The target was FlhD from Janthinobacterium, a transcriptional activator of flagellar genes; the sequence used may represent one domain of the protein. The binding site was a largely helical surface rich in aromatic and aliphatic side chains, bordered by loop residues near the N-terminus.

Target sequence: MDNDHVFNSVQWMNFQLLTLIHSNLKTNPAATAYSFRLTKEQCTRLLKMSFTDIQTIAANMTGESLFLPRDDLLQLLDAPAGLASILSAVRKHVPPGSRMEPGMAMSS

Starting design, a 90-residue minibinder: SFNYDFDNPDDIMAALERIAEHAGRGDLDKVREGIRAMARSSSPQAQFIGLFLKPLLAFLEDGELSLRQMKNLVRMQRRRVREAAEAANN

Backbone model:
Amino acid sequence: MDNDHVFNSVQWMNFQLLTLIHSNLKTNPAATAYSFRLTKEQCTRLLKMSFTDIQTIAANMTGESLFLPRDDLLQLLDAPAGLASILSAVRKHVPPGSRMEPGMAMSS
Amino acid sequence: SFNYDFDNPDDIMAALERIAEHAGRGDLDKVREGIRAMARSSSPQAQFIGLFLKPLLAFLEDGELSLRQMKNLVRMQRRRVREAAEAANN
Repeated sequence: MDNDHVFNSVQWMNFQLLTLIHSNLKTNPAATAYSFRLTKEQCTRLLKMSFTDIQTIAANMTGESLFLPRDDLLQLLDAPAGLASILSAVRKHVPPGSRMEPGMAMSS
Repeated sequence: SFNYDFDNPDDIMAALERIAEHAGRGDLDKVREGIRAMARSSSPQAQFIGLFLKPLLAFLEDGELSLRQMKNLVRMQRRRVREAAEAANN
């Protein structure tokens, strides 16, 4: 009864995000790969997915997210208003060991 | 009728149910118009829903998604709106 599938919240989120990424890869591949940190291999594989493929993988992941939080999530959540977007973009340019020390809100 | 106030979750749910009914009847023109109306809305919730439903409409038009599957997916989205509205009341 493929028409009567009921996704729980994790399944729905995986399905929704895969659908949106697949669509955006078709229209804006470079921007989408950057935004979601996708490798060229991942982009190629995702673009080959049919709707049935997307639905099946989401249905099979009953309690597991396909998309994991970035390693600086807590730093971004704790950042003062307006700084999270700047920190998320700049993190990749911060030298190792100089801006990520504990206790500093503006360590980058 | 597309005389909905999309800042009101009850109206978002009614519009989604109407889209599901049109999908069940095979009225693709009405499905498309309903999704576009939501995607063009100034309501952030309705706009996001419409933008999410657009790729599903493309699968439907390409034959990769059946009308029954589209109806079911739209009703799942309606359930998510209801759940969010209920959580906001607590």

All structures and outcomes described here were computed, so every statement about binding is a prediction with no measurement behind it.

The starting design met the target through helix 3, helix 4 and the loop between them. Helix 3 laid binder Phe48, Phe52, Pro55, Leu56 and Phe59 across a surface running from target Trp12 to Ser23 and on to Phe51 and Ile54. In the loop, binder Glu64 and Leu65 engaged target Phe51. From helix 4, binder Leu73, Met76, Gln77, Arg79 and Arg80 between them covered target Val6 to Ser9, Trp12, Phe15 and Phe51. Each trial was made from, and compared with, the best design so far.

## Trial 1: Asn72His + Gln77Glu

The helix 4 mutations Asn72His + Gln77Glu made the modelled interaction much weaker. Binder Asn72 had only grazed target Asn3, whereas Gln77 had packed against target Trp12. The variant could not be placed reliably on the target, so its contacts were unknown. A negative charge beside the tryptophan ring may have been costly, but this trial could not separate the two mutations.

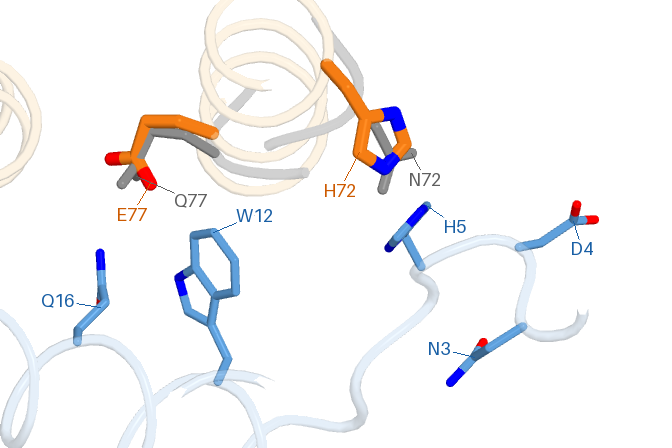
Gln77Glu + Asn72His near target Asn3, Asp4, His5, Trp12 and Gln16, with old side chains in gray, new ones in orange and target residues in blue, as in all close-ups. These views use one predicted model apiece and draw its polar contacts as dashes; the discussion ignores those that don't recur across predictions.

## Trial 2: Phe52Trp + Arg68Ser

With Phe52Trp + Arg68Ser, the modelled interaction weakened. Binder Phe52, on helix 3, had rested against target Trp12, Phe15, Gln16, Thr19 and Leu20, while Arg68, on helix 4, had no consistent contact. No dependable binding geometry emerged. Tryptophan retains aromatic character but may have been too bulky for this enclosed position, although a contribution from Arg68Ser could not be excluded.

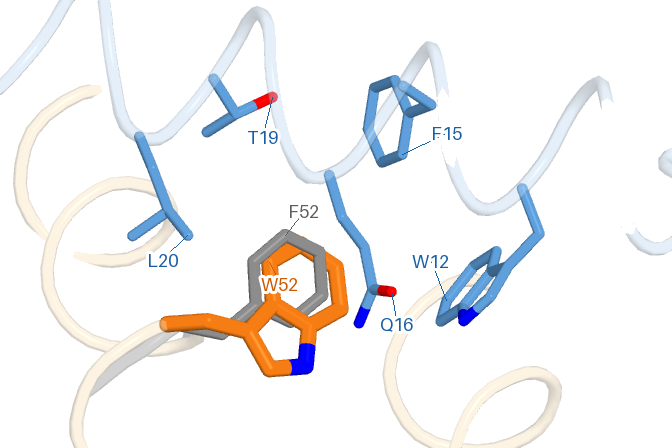
Phe52Trp with target Trp12, Phe15, Gln16, Thr19 and Leu20.

## Trial 3: Phe48Asp + Phe52Leu

Phe48Asp + Phe52Leu, both on helix 3, gave a far weaker modelled interaction. The two binder rings had lain a helical turn apart and shared target Gln16 and Leu20 as partners. Without them, the position of the binder was uncertain. Aspartate would bring charge to a leucine surface, and leucine would fill less space than phenylalanine; either or both could have accounted for the loss.

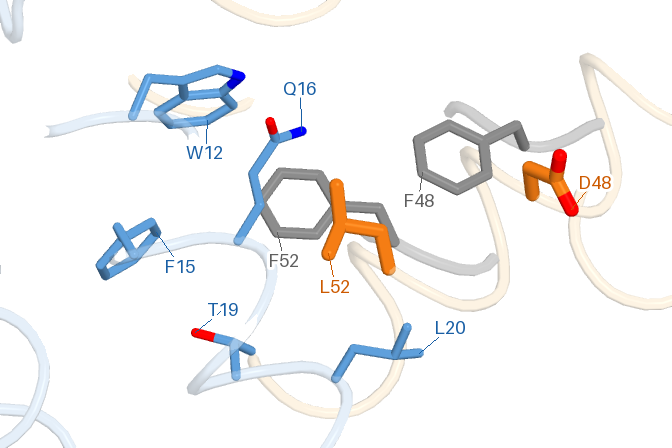
Phe52Leu + Phe48Asp with target Trp12, Phe15, Gln16, Thr19 and Leu20.

## Trial 4: Phe52His

Phe52His alone weakened the modelled interaction sharply, and no trustworthy complex was obtained. Histidine preserves a flat ring at this helix 3 position, but the ring is smaller and carries nitrogens that need hydrogen-bonding partners. The surface formed by target Trp12, Phe15 and Leu20 probably suited a nonpolar ring better.

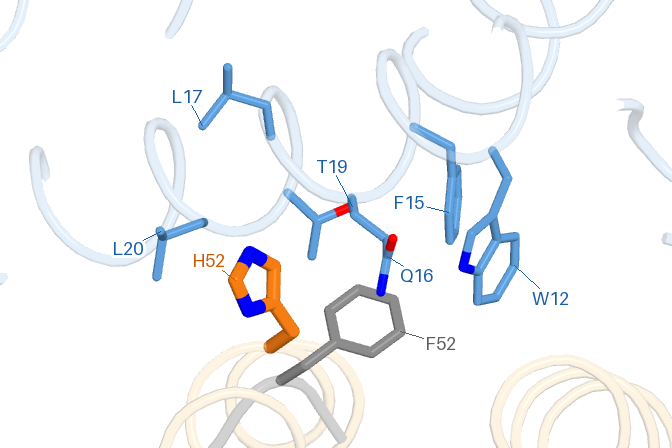
Phe52His with target Trp12, Phe15, Gln16, Leu17, Thr19 and Leu20.

## Trial 5: Phe52Asn

After Phe52Asn, the modelled interaction was much weaker, and the binder had no well-defined placement. A short polar amide could hardly reproduce the packing that had stretched from target Trp12 to Leu20. Taken together, the variants at binder position 52 suggested a need for both the size and the hydrophobicity of phenylalanine, although only histidine and asparagine were tested in isolation.

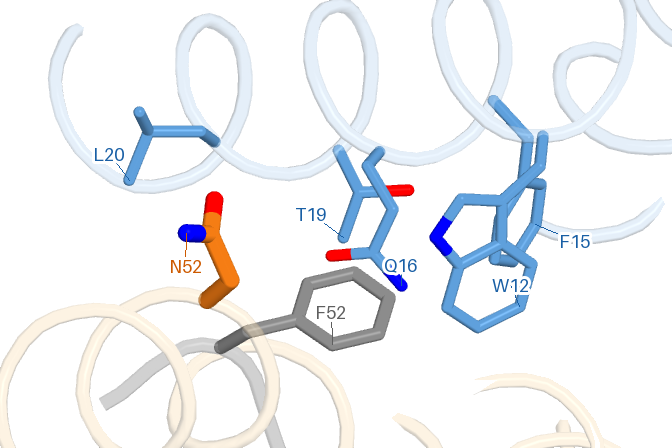
Phe52Asn with target Trp12, Phe15, Gln16, Thr19 and Leu20.

## Trial 6: Leu73Ala

A large weakening of the modelled interaction followed Leu73Ala. From helix 4, the binder leucine had bridged target Phe15 and Phe51; the alanine variant yielded no reliable arrangement. Because alanine is well suited to helices, the likelier cause was the loss of nonpolar bulk between these aromatic rings.

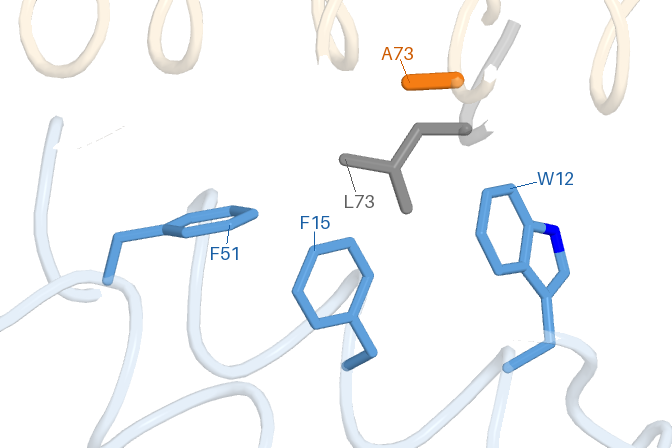
Leu73Ala with target Trp12, Phe15 and Phe51.

## Trial 7: Gln69Leu

Gln69Leu left the modelled interaction far weaker. Binder Gln69, on helix 4, had made only marginal contact with target Phe51, and the variant could not be positioned with confidence. Leucine might have seemed a natural partner for that ring, and so slight an original contact did not explain the size of the loss.

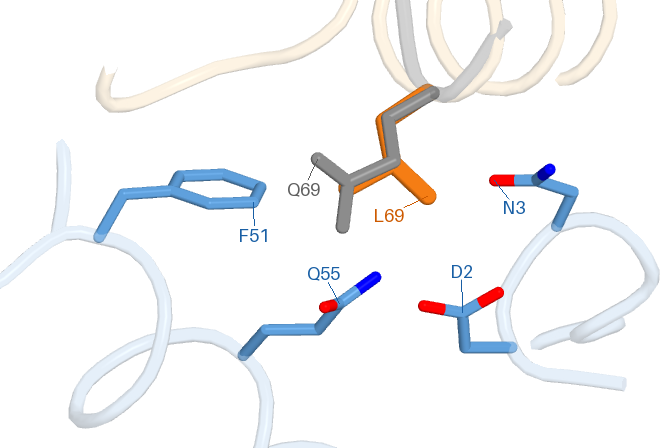
Gln69Leu, with the variant superimposed on the earlier design's pose, near target Asp2, Asn3, Phe51 and Gln55.

## Trial 8: Arg80Lys

Arg80Lys made the modelled interaction stronger. On helix 4, binder Arg80 had formed hydrogen bonds to target Ser9 and to the backbone of Phe7 and Asn8, while packing against Trp12. Lysine kept the Phe7 backbone bond and the Trp12 packing but gave up the rest. Elsewhere, binder Glu64 gained contact with target Ser50.

The improvement therefore came despite a loss of hydrogen bonds. Lysine offers the same charge on a slimmer side chain, which may have let the binder settle more comfortably against the target's N-terminal loop. The variant became the best design so far, and Lys80 was carried forward.

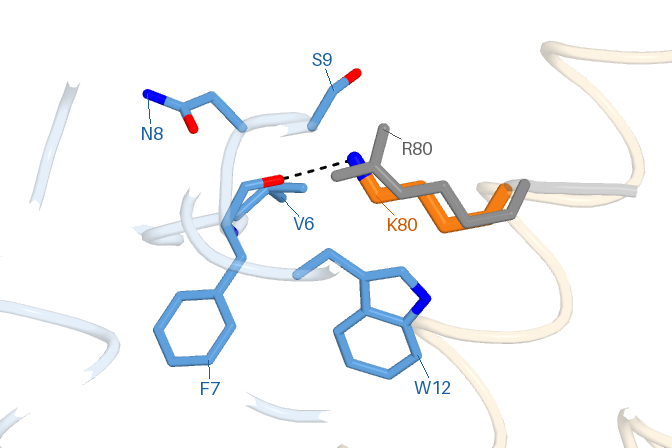
Arg80Lys with target Val6, Phe7, Asn8, Ser9 and Trp12.

## Trial 9: Phe59Lys

The modelled interaction became much weaker with Phe59Lys. Binder Phe59, on helix 3, had packed against target His22, Phe51 and Ile54, and no credible complex was found after its replacement. A flexible, charged side chain was presumably a poor substitute for a broad ring in this mostly nonpolar patch.

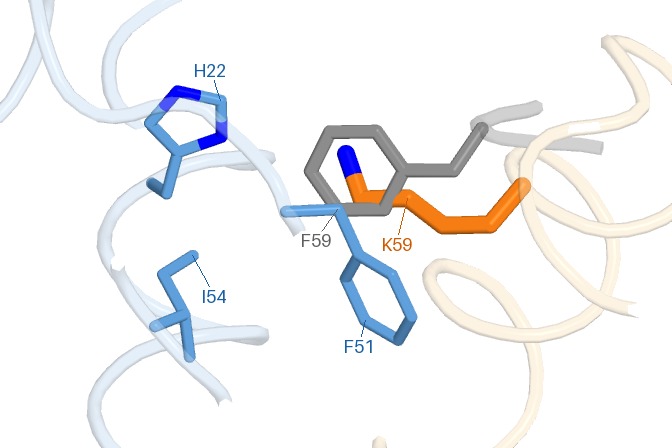
Phe59Lys with target His22, Phe51 and Ile54.

## Trial 10: Phe48Met + Gln69Met

Phe48Met + Gln69Met produced a weaker modelled interaction. On helix 3, binder Phe48 had packed against target Gln16 and Leu20, but methionine held no lasting contact there. On helix 4, Gln69 had brushed target Phe51 and Gln55, whereas Met69 packed against target Met1 and Phe51.

The new packing may have failed to compensate for the lost ring. Since Gln69Leu had been unfavorable by itself, however, replacing the glutamine could also have contributed.

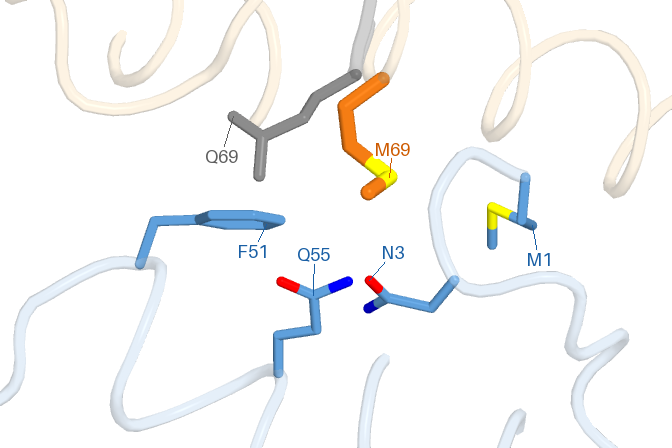
Gln69Met with target Met1, Asn3, Phe51 and Gln55.

## Trial 11: Leu56His

With Leu56His, the modelled interaction weakened greatly. The binder leucine, on helix 3, had packed against target Phe51, and the variant's placement was too uncertain to assign contacts. Histidine probably introduced polarity and an ill-fitting shape into the nonpolar strip between binder Phe52 and Phe59.

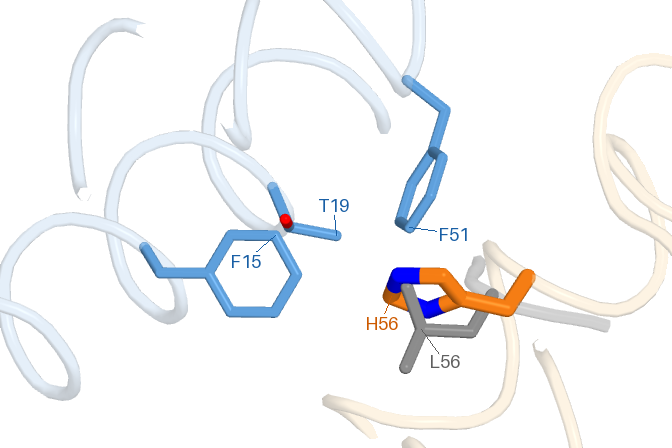
Leu56His with target Phe15, Thr19 and Phe51.

## Trial 12: Gln77Glu

Gln77Glu, now tested alone, resulted in a much weaker modelled interaction. In the best design so far, binder Gln77 on helix 4 packed against target Trp12 and hydrogen-bonded to Gln16. Glutamate retained both contacts and added a hydrogen bond to Trp12, but the surrounding interface shifted. Binder Leu56 exchanged target Phe51 for Phe15, and Leu73 gained Trp12. Binder Arg79 lost target Val6, and Lys80 lost its bond to the Phe7 backbone.

The added hydrogen bond may not have repaid the cost of partly burying a charge and loosening the hold on the N-terminal loop. This mutation could also have been responsible for much of the loss in trial 1.

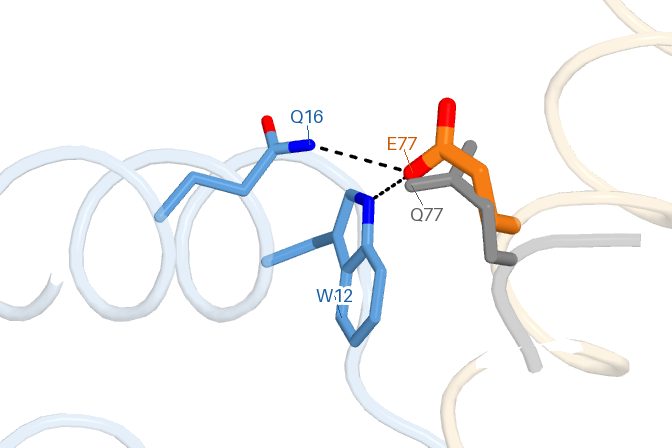
Gln77Glu with target Trp12 and Gln16.

## Trial 13: Leu65Tyr + Arg79Leu

Leu65Tyr + Arg79Leu led to a far weaker modelled interaction. Binder Leu65, in the loop, had packed against target Phe51, and Arg79, on helix 4, against target Val6. The variant had no dependable docked position. Tyrosine may have crowded Phe51, or leucine may have lacked the reach of arginine, but neither effect was isolated.

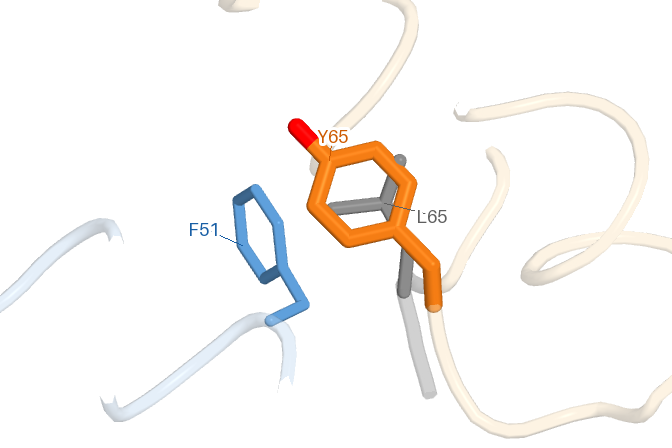
Leu65Tyr, with the variant superimposed on the earlier design's pose, beside target Phe51.

## Trial 14: Phe2Trp + Ala58Lys

With Phe2Trp + Ala58Lys, the modelled interaction strengthened. Binder position 2 lay in the N-terminal loop and position 58 on helix 3, and neither touched the target consistently before or after mutation. The contacts thus offered no explanation. An indirect effect on the binder's fold or surface charge was possible, but neither mutation could be credited individually. Both were carried forward alongside Lys80.

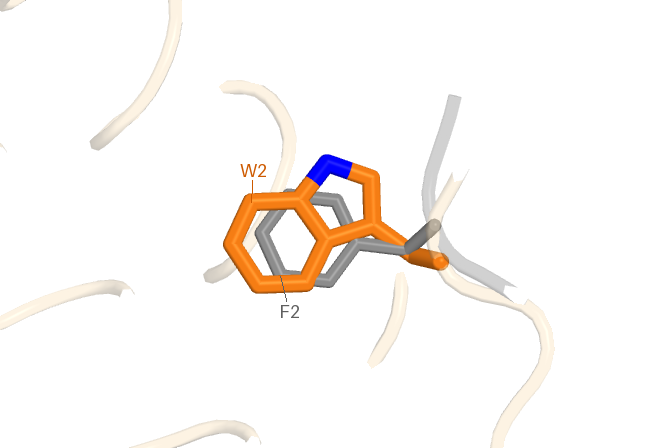
Phe2Trp, with no target residue close enough to be drawn.

## Trial 15: Ser66Arg

Ser66Arg weakened the modelled interaction severely. Binder Ser66, in the loop preceding helix 4, had no regular contact with the target, yet the variant could not be placed reliably. No lost contact accounted for this. Serine often caps the start of a helix, so arginine may have disturbed the loop that presented binder Glu64 and Leu65 to target Phe51.

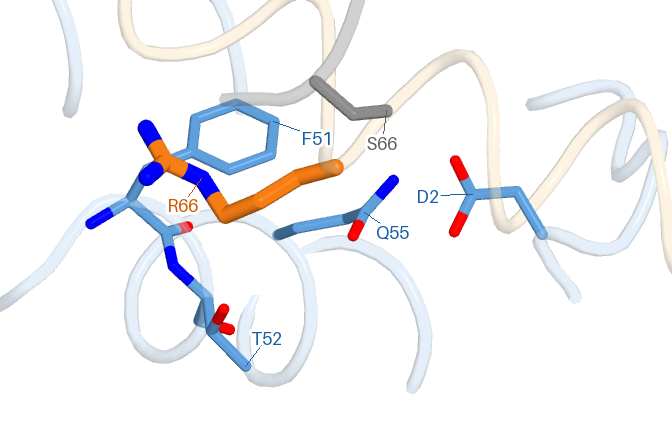
Ser66Arg, with the variant superimposed on the earlier design's pose, near target Asp2, Phe51, Thr52 and Gln55.

## Trial 16: Pro55Ala

A stronger modelled interaction followed Pro55Ala. Binder Pro55, within helix 3, had packed against target Thr19 and Ser23. Alanine kept only the Thr19 contact, while the neighboring binder Leu56 gained packing on that same threonine. Proline lacks the backbone hydrogen needed for regular helical bonding, so alanine may have allowed helix 3 to lie more evenly against the target. The mutation was retained.

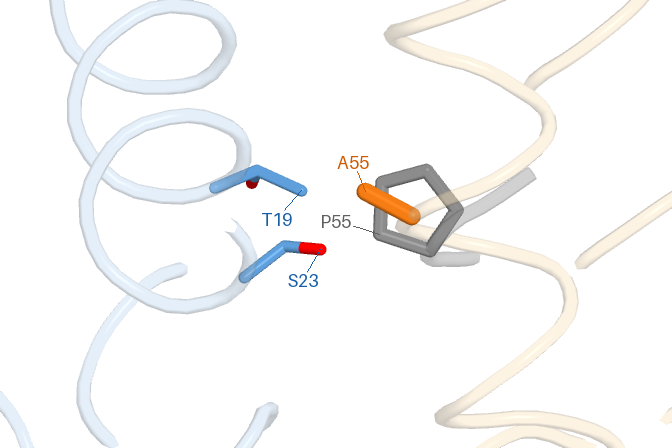
Pro55Ala with target Thr19 and Ser23.

## The final design

The best design overall came from trial 16 and carried Phe2Trp + Pro55Ala + Ala58Lys + Arg80Lys. Its modelled interaction was much stronger than that of the starting design, and its interface was predicted with confidence.

Final sequence: SWNYDFDNPDDIMAALERIAEHAGRGDLDKVREGIRAMARSSSPQAQFIGLFLKALLKFLEDGELSLRQMKNLVRMQRRKVREAAEAANN

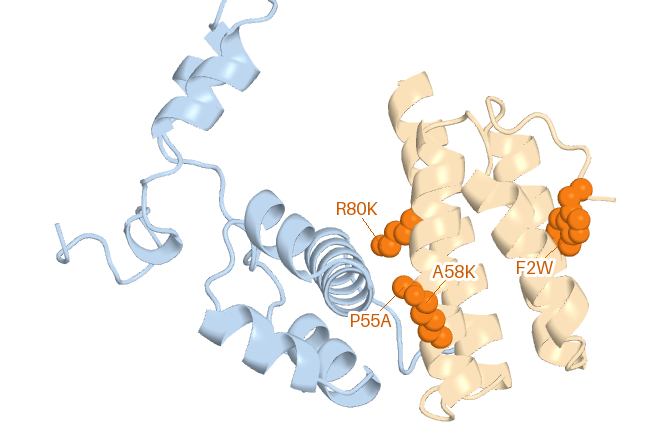
The whole final complex, with the target in pale blue, the binder in pale orange and the side chains that differ from the start as orange spheres.

## What the predictions favored

The predictions favored a nonpolar core with closely fitted side chains. Binder Phe52 made the broadest contact, covering target Trp12, Phe15, Gln16, Thr19 and Leu20, and no variant that replaced it did as well. Binder Phe59 suited target His22, Phe51 and Ile54, while Leu73 supplied aliphatic bulk against Trp12, Phe15 and Phe51. Beside them, a small, helix-compatible Ala55 and a hydrophobic Leu56 met target Thr19. Binder Phe48 on target Leu20, Leu65 on Phe51 and Met76 on Trp12 extended this surface, although none was tested alone.

At the polar margins, the predictions preferred a neutral amide at binder position 77, next to target Trp12 and Gln16, and lysine over arginine at position 80, reaching the Phe7 backbone. Binder Glu64, which was never varied, bonded to the backbone of target Phe51.

The changes to avoid were polar or charged residues at binder positions 52, 56 and 59, truncation of Leu73 and a negative charge at position 77. The predictions also favored keeping binder Ser66 and Gln69, despite their having little or no contact with the target.